Nanobody edits against mouse group V phospholipase A2

The surface this nanobody covers on mouse group V phospholipase A2 is a largely hydrophobic patch of helix and loop, rich in aromatic side chains. Most of it comes from the target's C-terminal stretch, with some from a helix earlier in the chain. All structures and changes in binding described here are computed from modelled interfaces, not measured.

Target sequence: MKGLLTLAWFLACSVPAVPGGLLELKSMIEKVTGKNAFKNYGFYGCYCGWGGRGTPKDGTDWCCQMHDRCYGQLEEKDCAIRTQSYDYRYTNGLVICEHDSFCPMRLCACDRKLVYCLRRNLWTYNPLYQYYPNFLC

Starting nanobody: DVQLQESGGGLVQAGGSLRLSCAASGSILSFPATGWWRQAPGKEREFVARIFDREDIFLADSVKGRFTISIDSAENTLALQMNRLKPEDTAVYYCFAANWGQYWGQGTQVTVSS

Backbone model:
């Protein structure tokens, strides 16, 4: 089952068209925070994982709210936020986005902003907010 | 569509025990995250316990040492063993399961009399 979660995006829940940007986001979260992305941020609070409403539960949740807004702005500019791939490097605590094109660069920047925010908020991460019920938001 | 069904609730005297079970319309084992929440009258629904990947267990402080969460592979159910029950444990107990979606049972009433 554990390995199924890592692959399930492509095998159990996904249509054949694979969303490329989600893999980079997952990788970036795990490298920068040291936490499994799905377990720790897949359904955290009111904004991490699912589009949300209400007041963010804490700093970690607020990071996800800002990320949702960042993606929304890119979607308004016709970027394919669910399928756009990008490349990045992580070295010496820094995420480096390596693109000349608008959509890949801006998508990488949204994700970079998120993971820096998540790292800044690790000290207040609350396990009670993992898998938080949407109706409480 | 996933459906969860709780059972095992009821009336018990303080200090007693109850065992709650939750069955999924498919297999409870197919969910990486499963657990229990509860809601007392006039209060917000609160976290009780969860299991991630059948091995990573987390319990609320208020129930540690008294409640045990487990997956019963033979019965294909999520279980909550509740011991040394207190009147403040009185609540509707909801089964929760998550993968790419969130799924909730209808709840089962637990009443602990003093």
């Amino acid at each position: 089952m554990k390995g199924l979660l890592t692959l399930a995006w492509f095998l159990a829940c996904s249509v054949p068209a694979v969303p490329g940007g989600l893999l980079e986001l997952k990788s970036m979260i795990e490298k920068v925070t040291g936490k499994n992305a799905f377990k720790n941020y897949g359904f955290y609070g009111c904004y991490c994982g699912w589009g949300g409403r209400g007041t963010p539960k804490d700093g970690t949740d607020w990071c996800c709210q800002m990320h949702d807004r960042c993606y929304g702005q890119l979607e308004e500019k016709d970027c394919a936020i669910r399928t756009q791939s990008y490349d990045y490097r992580y070295t010496n605590g820094l995420v480096i986005c390596e693109h000349d094109s608008f959509c890949p660069m801006r998508l990488c920047a949204c994700d970079r902003k998120l993971v820096y925010c998540l790292r800044r908020n690790l000290w207040t991460y609350n396990p009670l907010y993992q898998y938080y019920p949407n109706f409480l938001c | 569509d996933v459906q969860l069904q709780e059972s095992g609730g009821g009336l018990v005297q303080a200090g007693g025990s109850l065992r709650l079970s939750c069955a999924a319309s498919g297999s409870i084992l197919s969910f990486p995250a499963t657990g229990w929440w509860r809601q007392a009258p006039g209060k917000e629904r609160e976290f009780v316990a969860r299991i991630f990947d059948r091995e990573d267990i987390f319990l609320a402080d208020s129930v540690k040492g008294r409640f045990t969460i487990s997956i019963d592979s033979a019965e294909n159910t999520l279980a909550l063993q509740m011991n040394r029950l207190k009147p403040e444990d009185t609540a509707v107990y909801y089964c929760f399961a998550a993968n790419w979606g969130q799924y909730w049972g209808q709840g089962t009433q637990v009443t602990v009399s003093s």

Numbering runs sequentially along each chain, with no antibody scheme applied. At the start, the binder's framework residues W37, R45, F47 and W104 rest on the target's L128, Y132, P133 and F135, while the CDRs mostly meet the target's F38, K39 and P127 through Y131. Edits are always to the binder. Each variant is built on and compared with the baseline, meaning the best design so far.

1. P32->M + F96->A. P32 in CDR1 sits against the target's F38, and F96 in CDR3 against its Y131. This variant is predicted to bind much more weakly, so the baseline stays. The model cannot place it reliably, leaving no new contacts to read. Losing the rigidity of proline or the bulk of phenylalanine could each be responsible.

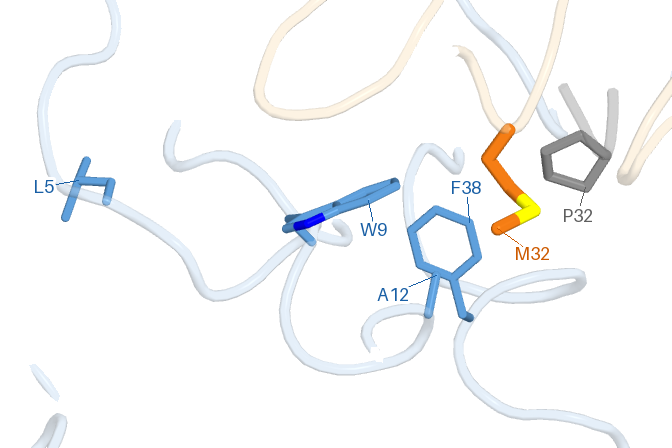
P32->M near the target's L5, W9, A12 and F38, with the old side chain in gray, the new one in orange and target residues in blue. The close-ups each come from a single predicted structure, whose polar contacts are dashed; the discussion ignores those that don't recur across predictions.

2. P32->I + R50->L. P32 touches the target's F38. R50 in CDR2 hydrogen bonds to the target's Q130 and the backbone of P127, and lies along Q130 and Y131. Predicted affinity is far lower, and neither edit is kept. No dependable pose emerges. A leucine side chain cannot make arginine's hydrogen bonds, which is a plausible cause, though the lost proline may also count.

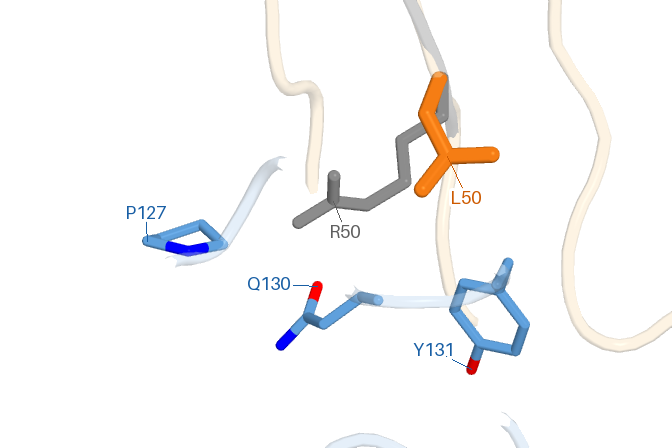
R50->L laid onto the earlier design's pose, with the target's P127, Q130 and Y131.

3. A33->V + R54->G + W100->L. A33 in CDR1 contacts the target's Y131, R54 in CDR2 has no regular partner, and W100 in CDR3 lies on the target's A8 and W9. The combination is predicted to bind more weakly and is dropped. V33 reaches the target's F43 as well as Y131, and the binder's Q102 gains packing on target N134. However, L100 only grazes target F10, and the binder's F96 comes off Y131. These shifts do not single out a cause.

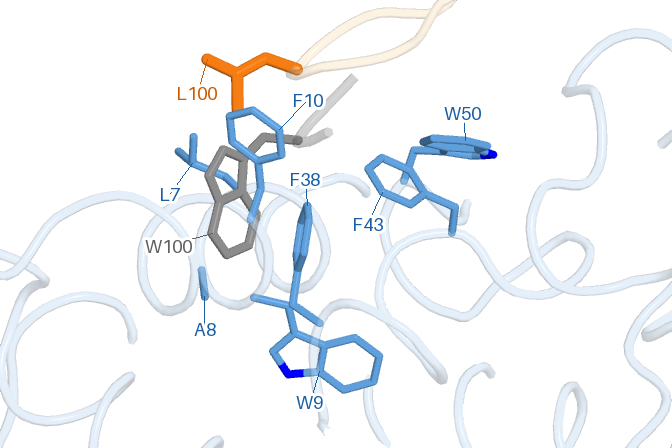
W100->L with the target's L7, A8, W9, F10, F38, F43 and W50.

4. L29->S + A98->V. L29 in CDR1 makes no consistent contact, and A98 in CDR3 just brushes the target's Y131. Predicted affinity is higher, and this becomes the baseline. S29 still has no partner, but V98 fits against the target's F43 and Y131, and the binder's W100 picks up target S14. Valine's extra methyl groups probably fill space beside the two aromatic rings, although the edits are not tested separately.

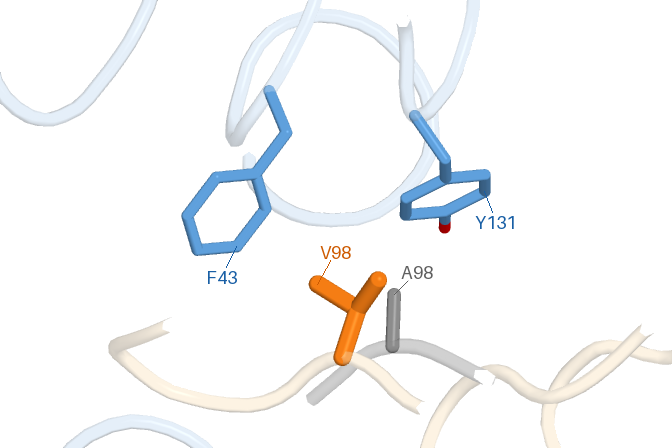
A98->V with the target's F43 and Y131.

5. S29->T + W100->Q + Q102->W. S29 is clear of the target. W100 now lies on the target's C13, S14 and V15, with a backbone hydrogen bond to target W50. Q102 in CDR3 touches the target's P133 and hydrogen bonds to N134 and the backbone of Y132 and N134. The variant is predicted to bind more tightly, and all three edits carry forward. T29 stays clear, Q100 only skims the target's L7 and W50, and the binder's F96 leaves Y131. W102 spreads over the target's Y131, Y132 and P133, so broad ring packing may more than repay the lost hydrogen bonds.

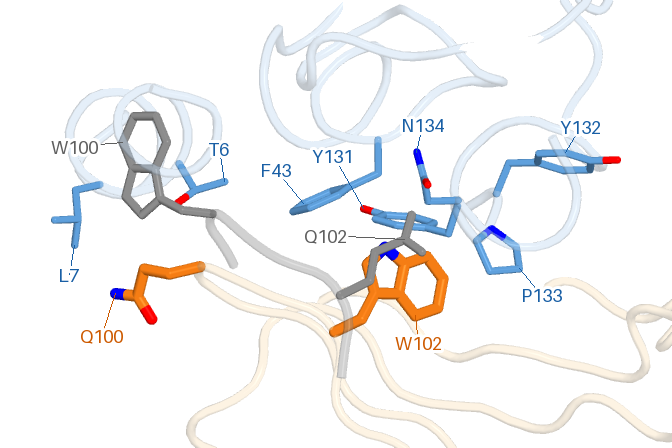
W100->Q and Q102->W with the target's T6, L7, F43, Y131, Y132, P133 and N134.

6. A33->V + F52->V. A33 touches the target's Y131, while F52 in CDR2 spans its F38, K39 and Y131. Predicted affinity is higher with this pair, making it the new baseline. Both valines rest on Y131, and the target's F38 loses contact with binder positions 32 and 52. The contacts do not readily explain the gain, though two compact side chains may fit around the tyrosine better. A33->V also appeared in variant 3, so an edit cannot be judged apart from its companions and background.

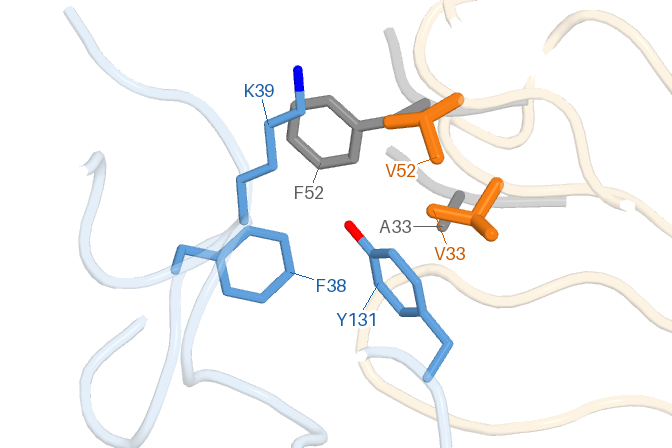
F52->V and A33->V with the target's F38, K39 and Y131.

7. R50->M + N99->L. R50 holds its hydrogen bonds to the target's P127 and Q130, whereas N99 in CDR3 is only in glancing contact with target F38 and F43. The model predicts much weaker binding, and the baseline stands. The variant has no trustworthy pose. Methionine is long and flexible like arginine but lacks its hydrogen bond donors, suggesting that reach alone is insufficient.

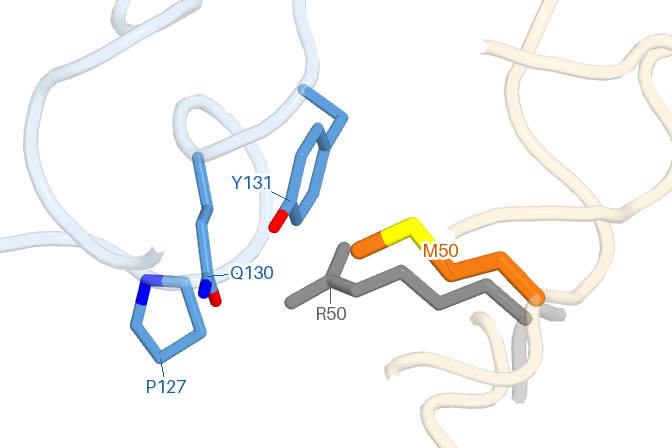
R50->M with the target's P127, Q130 and Y131.

8. R50->N + V98->I. R50 engages the target's P127, Q130 and Y131, and V98 at this stage rests on target F43. Predicted affinity is lower, so both edits are discarded. I98 contacts both F43 and Y131, but N50 makes neither of arginine's hydrogen bonds and hardly reaches Y131. Asparagine is polar but probably too short to span the gap.

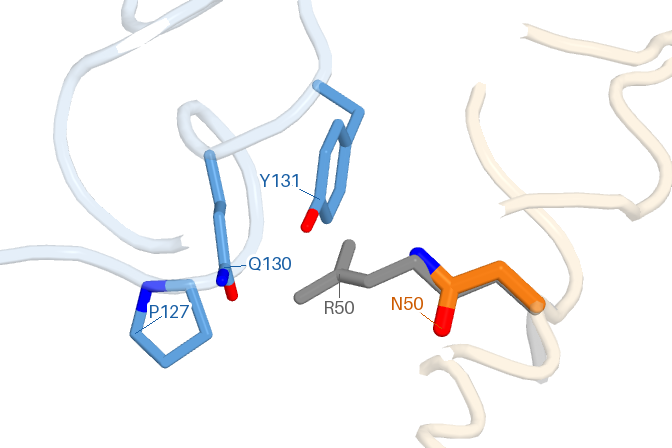
R50->N with the target's P127, Q130 and Y131.

9. R50->W + F58->Y. These CDR2 residues share the target's P127: R50 bonds to its backbone, and F58 covers it and the adjacent L128. This pair is predicted to bind far more weakly and is not adopted. Its placement is too uncertain to give contacts. A rigid indole is unlikely to reproduce arginine's bonding geometry, and the effect of the added hydroxyl at 58 cannot be separated out.

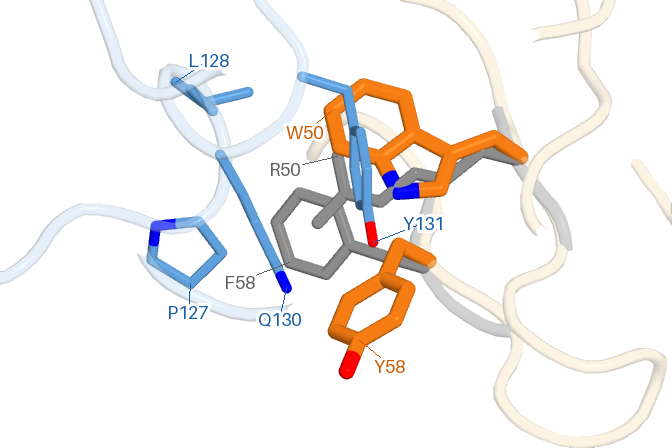
R50->W and F58->Y laid onto the earlier design's pose, with the target's P127, L128, Q130 and Y131.

10. Q100->L + W102->Y. Q100 lightly touches the target's F43, while W102 now covers its F43, Y131, Y132 and P133. Lower affinity is predicted, leaving the baseline in place. L100 only brushes target W50. Y102 keeps Y131 and P133 and adds a hydrogen bond to the Y131 backbone, but loses F43 and Y132. The smaller ring probably gives up more in packing than the bond returns.

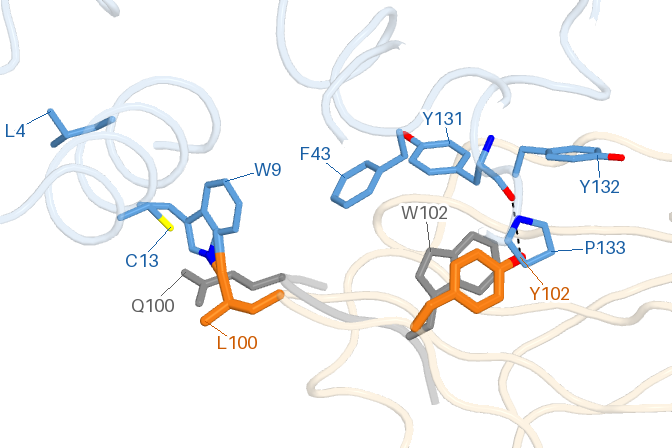
W102->Y and Q100->L with the target's L4, W9, C13, F43, Y131, Y132 and P133.

11. F58->V + N99->Y. F58 lies over the target's P127 and L128, and N99 is at the fringe of its F38 and F43. The variant is predicted to bind more weakly and is set aside. V58 scarcely reaches either of phenylalanine's partners, and Y99 finds no lasting contact. Valine is hydrophobic but seems too small to cover this spot.

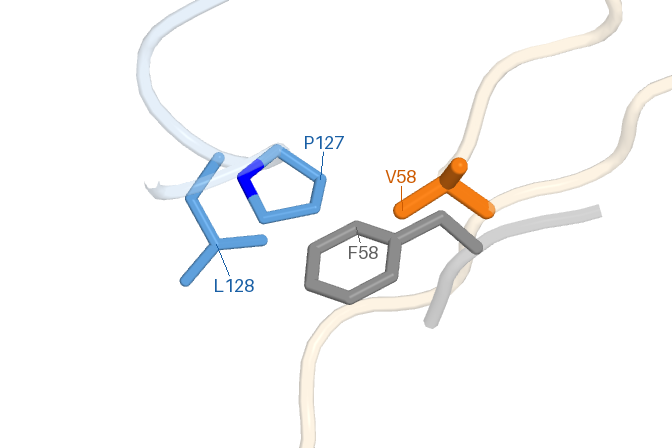
F58->V with the target's P127 and L128.

12. F58->L + W102->T. F58 covers the target's P127 and L128, and W102 its F43 and Y131 through P133. Predicted affinity is much lower, and the baseline is unchanged. The model settles on no clear arrangement. Removing aromatic rings from two parts of the interface probably costs too much packing, though the share of each is unknown.

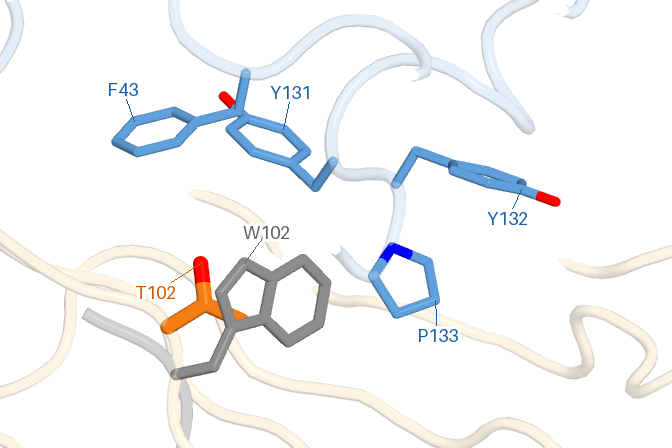
W102->T with the target's F43, Y131, Y132 and P133.

13. V33->W + N99->W. V33 sits against the target's Y131, and N99 has only slight contact with its F38 and F43. With both tryptophans, the binder is predicted to bind far more weakly, so neither stays. There is no reliable pose to inspect. An indole may crowd Y131 where alanine and valine fit, and the added bulk at 99 could contribute.

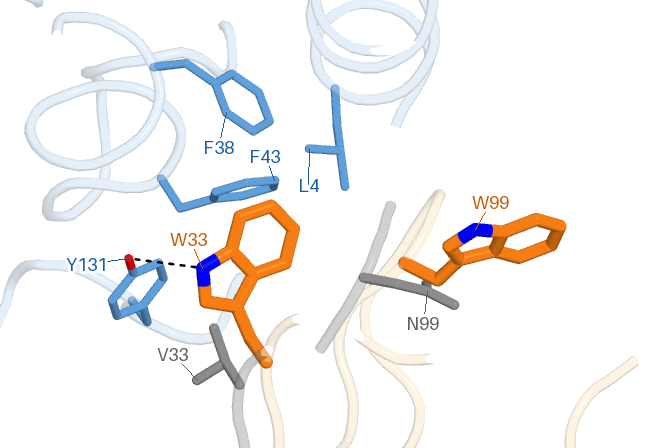
V33->W and N99->W with the target's L4, F38, F43 and Y131.

14. F58->T + N99->R. F58 rests on the target's P127 and L128, while N99 skims its F38 and F43. Predicted affinity comes out lower, and the edits are not retained. T58 loses L128 and only grazes P127, and R99 has little contact with F43. As in variant 11, a short side chain at 58 seems to leave hydrophobic surface uncovered, with nothing gained at 99.

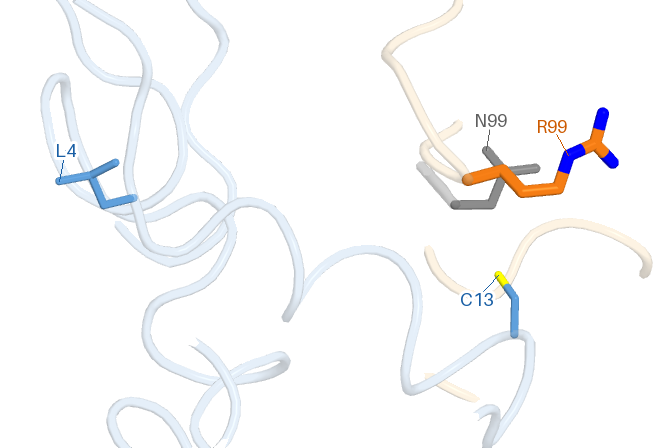
N99->R with the target's L4 and C13.

15. V33->W + R50->Y. Both original residues contact the target's Y131, and R50 also bonds to its P127 and Q130. The prediction is for much weaker binding, so the baseline holds. No convincing pose is found. Two large rings may compete for room around Y131, and tyrosine's hydroxyl is probably a poor substitute for arginine's guanidinium group.

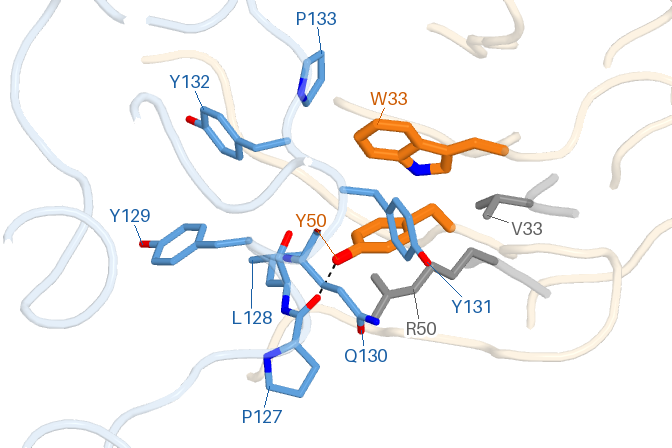
R50->Y and V33->W with the target's P127 through P133.

16. V33->I + R50->N + D56->Y. V33 touches the target's Y131, R50 bonds to its P127 and Q130, and D56 in CDR2 forms a salt bridge with its K39. Predicted affinity is far lower, and all three edits are dropped. The model cannot position this variant with confidence. The drop exceeds that of variant 8, which also has N50, so losing the salt bridge or enlarging residue 33 may add to the cost.

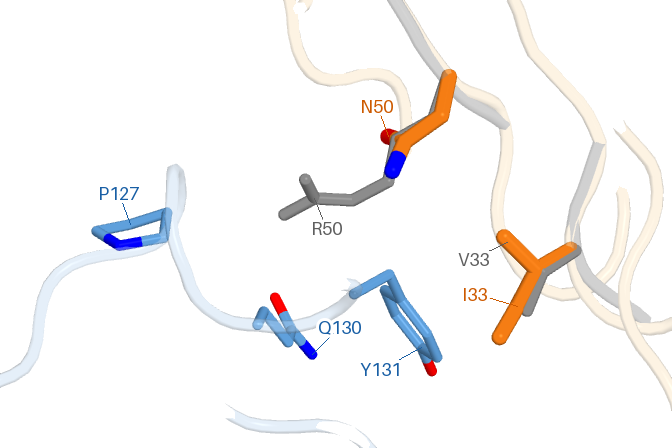
R50->N and V33->I laid onto the earlier design's pose, with the target's P127, Q130 and Y131.

17. R50->N + V98->N + W102->I. R50 bonds to the target's P127 and Q130, V98 touches its F43, and W102 bridges its F43 and Y131 through P133. This variant is predicted to bind much more weakly and does not replace the baseline. Its pose is unresolved. Shortening the arginine, putting an amide against F43 and removing the indole likely undermine polar anchoring and hydrophobic packing together.

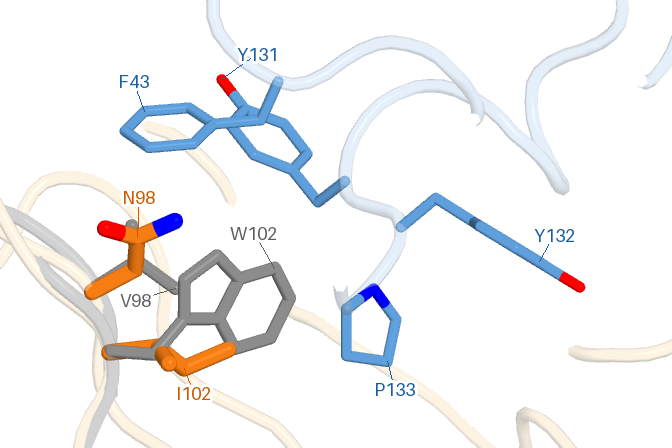
W102->I and V98->N laid onto the earlier design's pose, with the target's F43, Y131, Y132 and P133.

The best design overall is variant 6, which differs from the start by L29->T + A33->V + F52->V + A98->V + W100->Q + Q102->W. It is predicted to bind much more tightly than the starting nanobody, and its modelled interface is moderately confident.

Final nanobody: DVQLQESGGGLVQAGGSLRLSCAASGSITSFPVTGWWRQAPGKEREFVARIVDREDIFLADSVKGRFTISIDSAENTLALQMNRLKPEDTAVYYCFAVNQGWYWGQGTQVTVSS

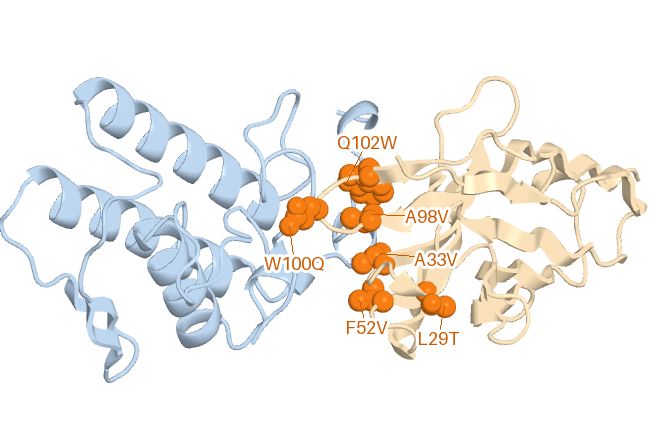
The whole final complex, with the target in pale blue, the binder in pale orange and side chains that differ from the start as orange spheres.

For this target, the predictions favor close hydrophobic packing around its Y131 and F43. On the binder, that means compact valines at 33, 52 and 98, and a broad tryptophan at 102 reaching across to the target's Y132 and P133. They also favor phenylalanine at binder position 58, over the target's P127 and L128. The framework's W37, R45, F47 and W104 cover the target's L128, Y132, P133, F135 and L136, but are never edited, so their importance is untested.

The clearest polar preference is for the binder's R50, a long hydrogen bond donor reaching the target's Q130 and P127 backbone. Every variant replacing it has lower predicted affinity. The binder's D56 pairs with target K39 and looks worth keeping, on thinner evidence.

The predictions argue against tryptophan at binder position 33, smaller side chains at 58 or 102, and added bulk at 99, which shows no benefit. Every variant combines edits, so these preferences are inferred from patterns and remain to be tested singly.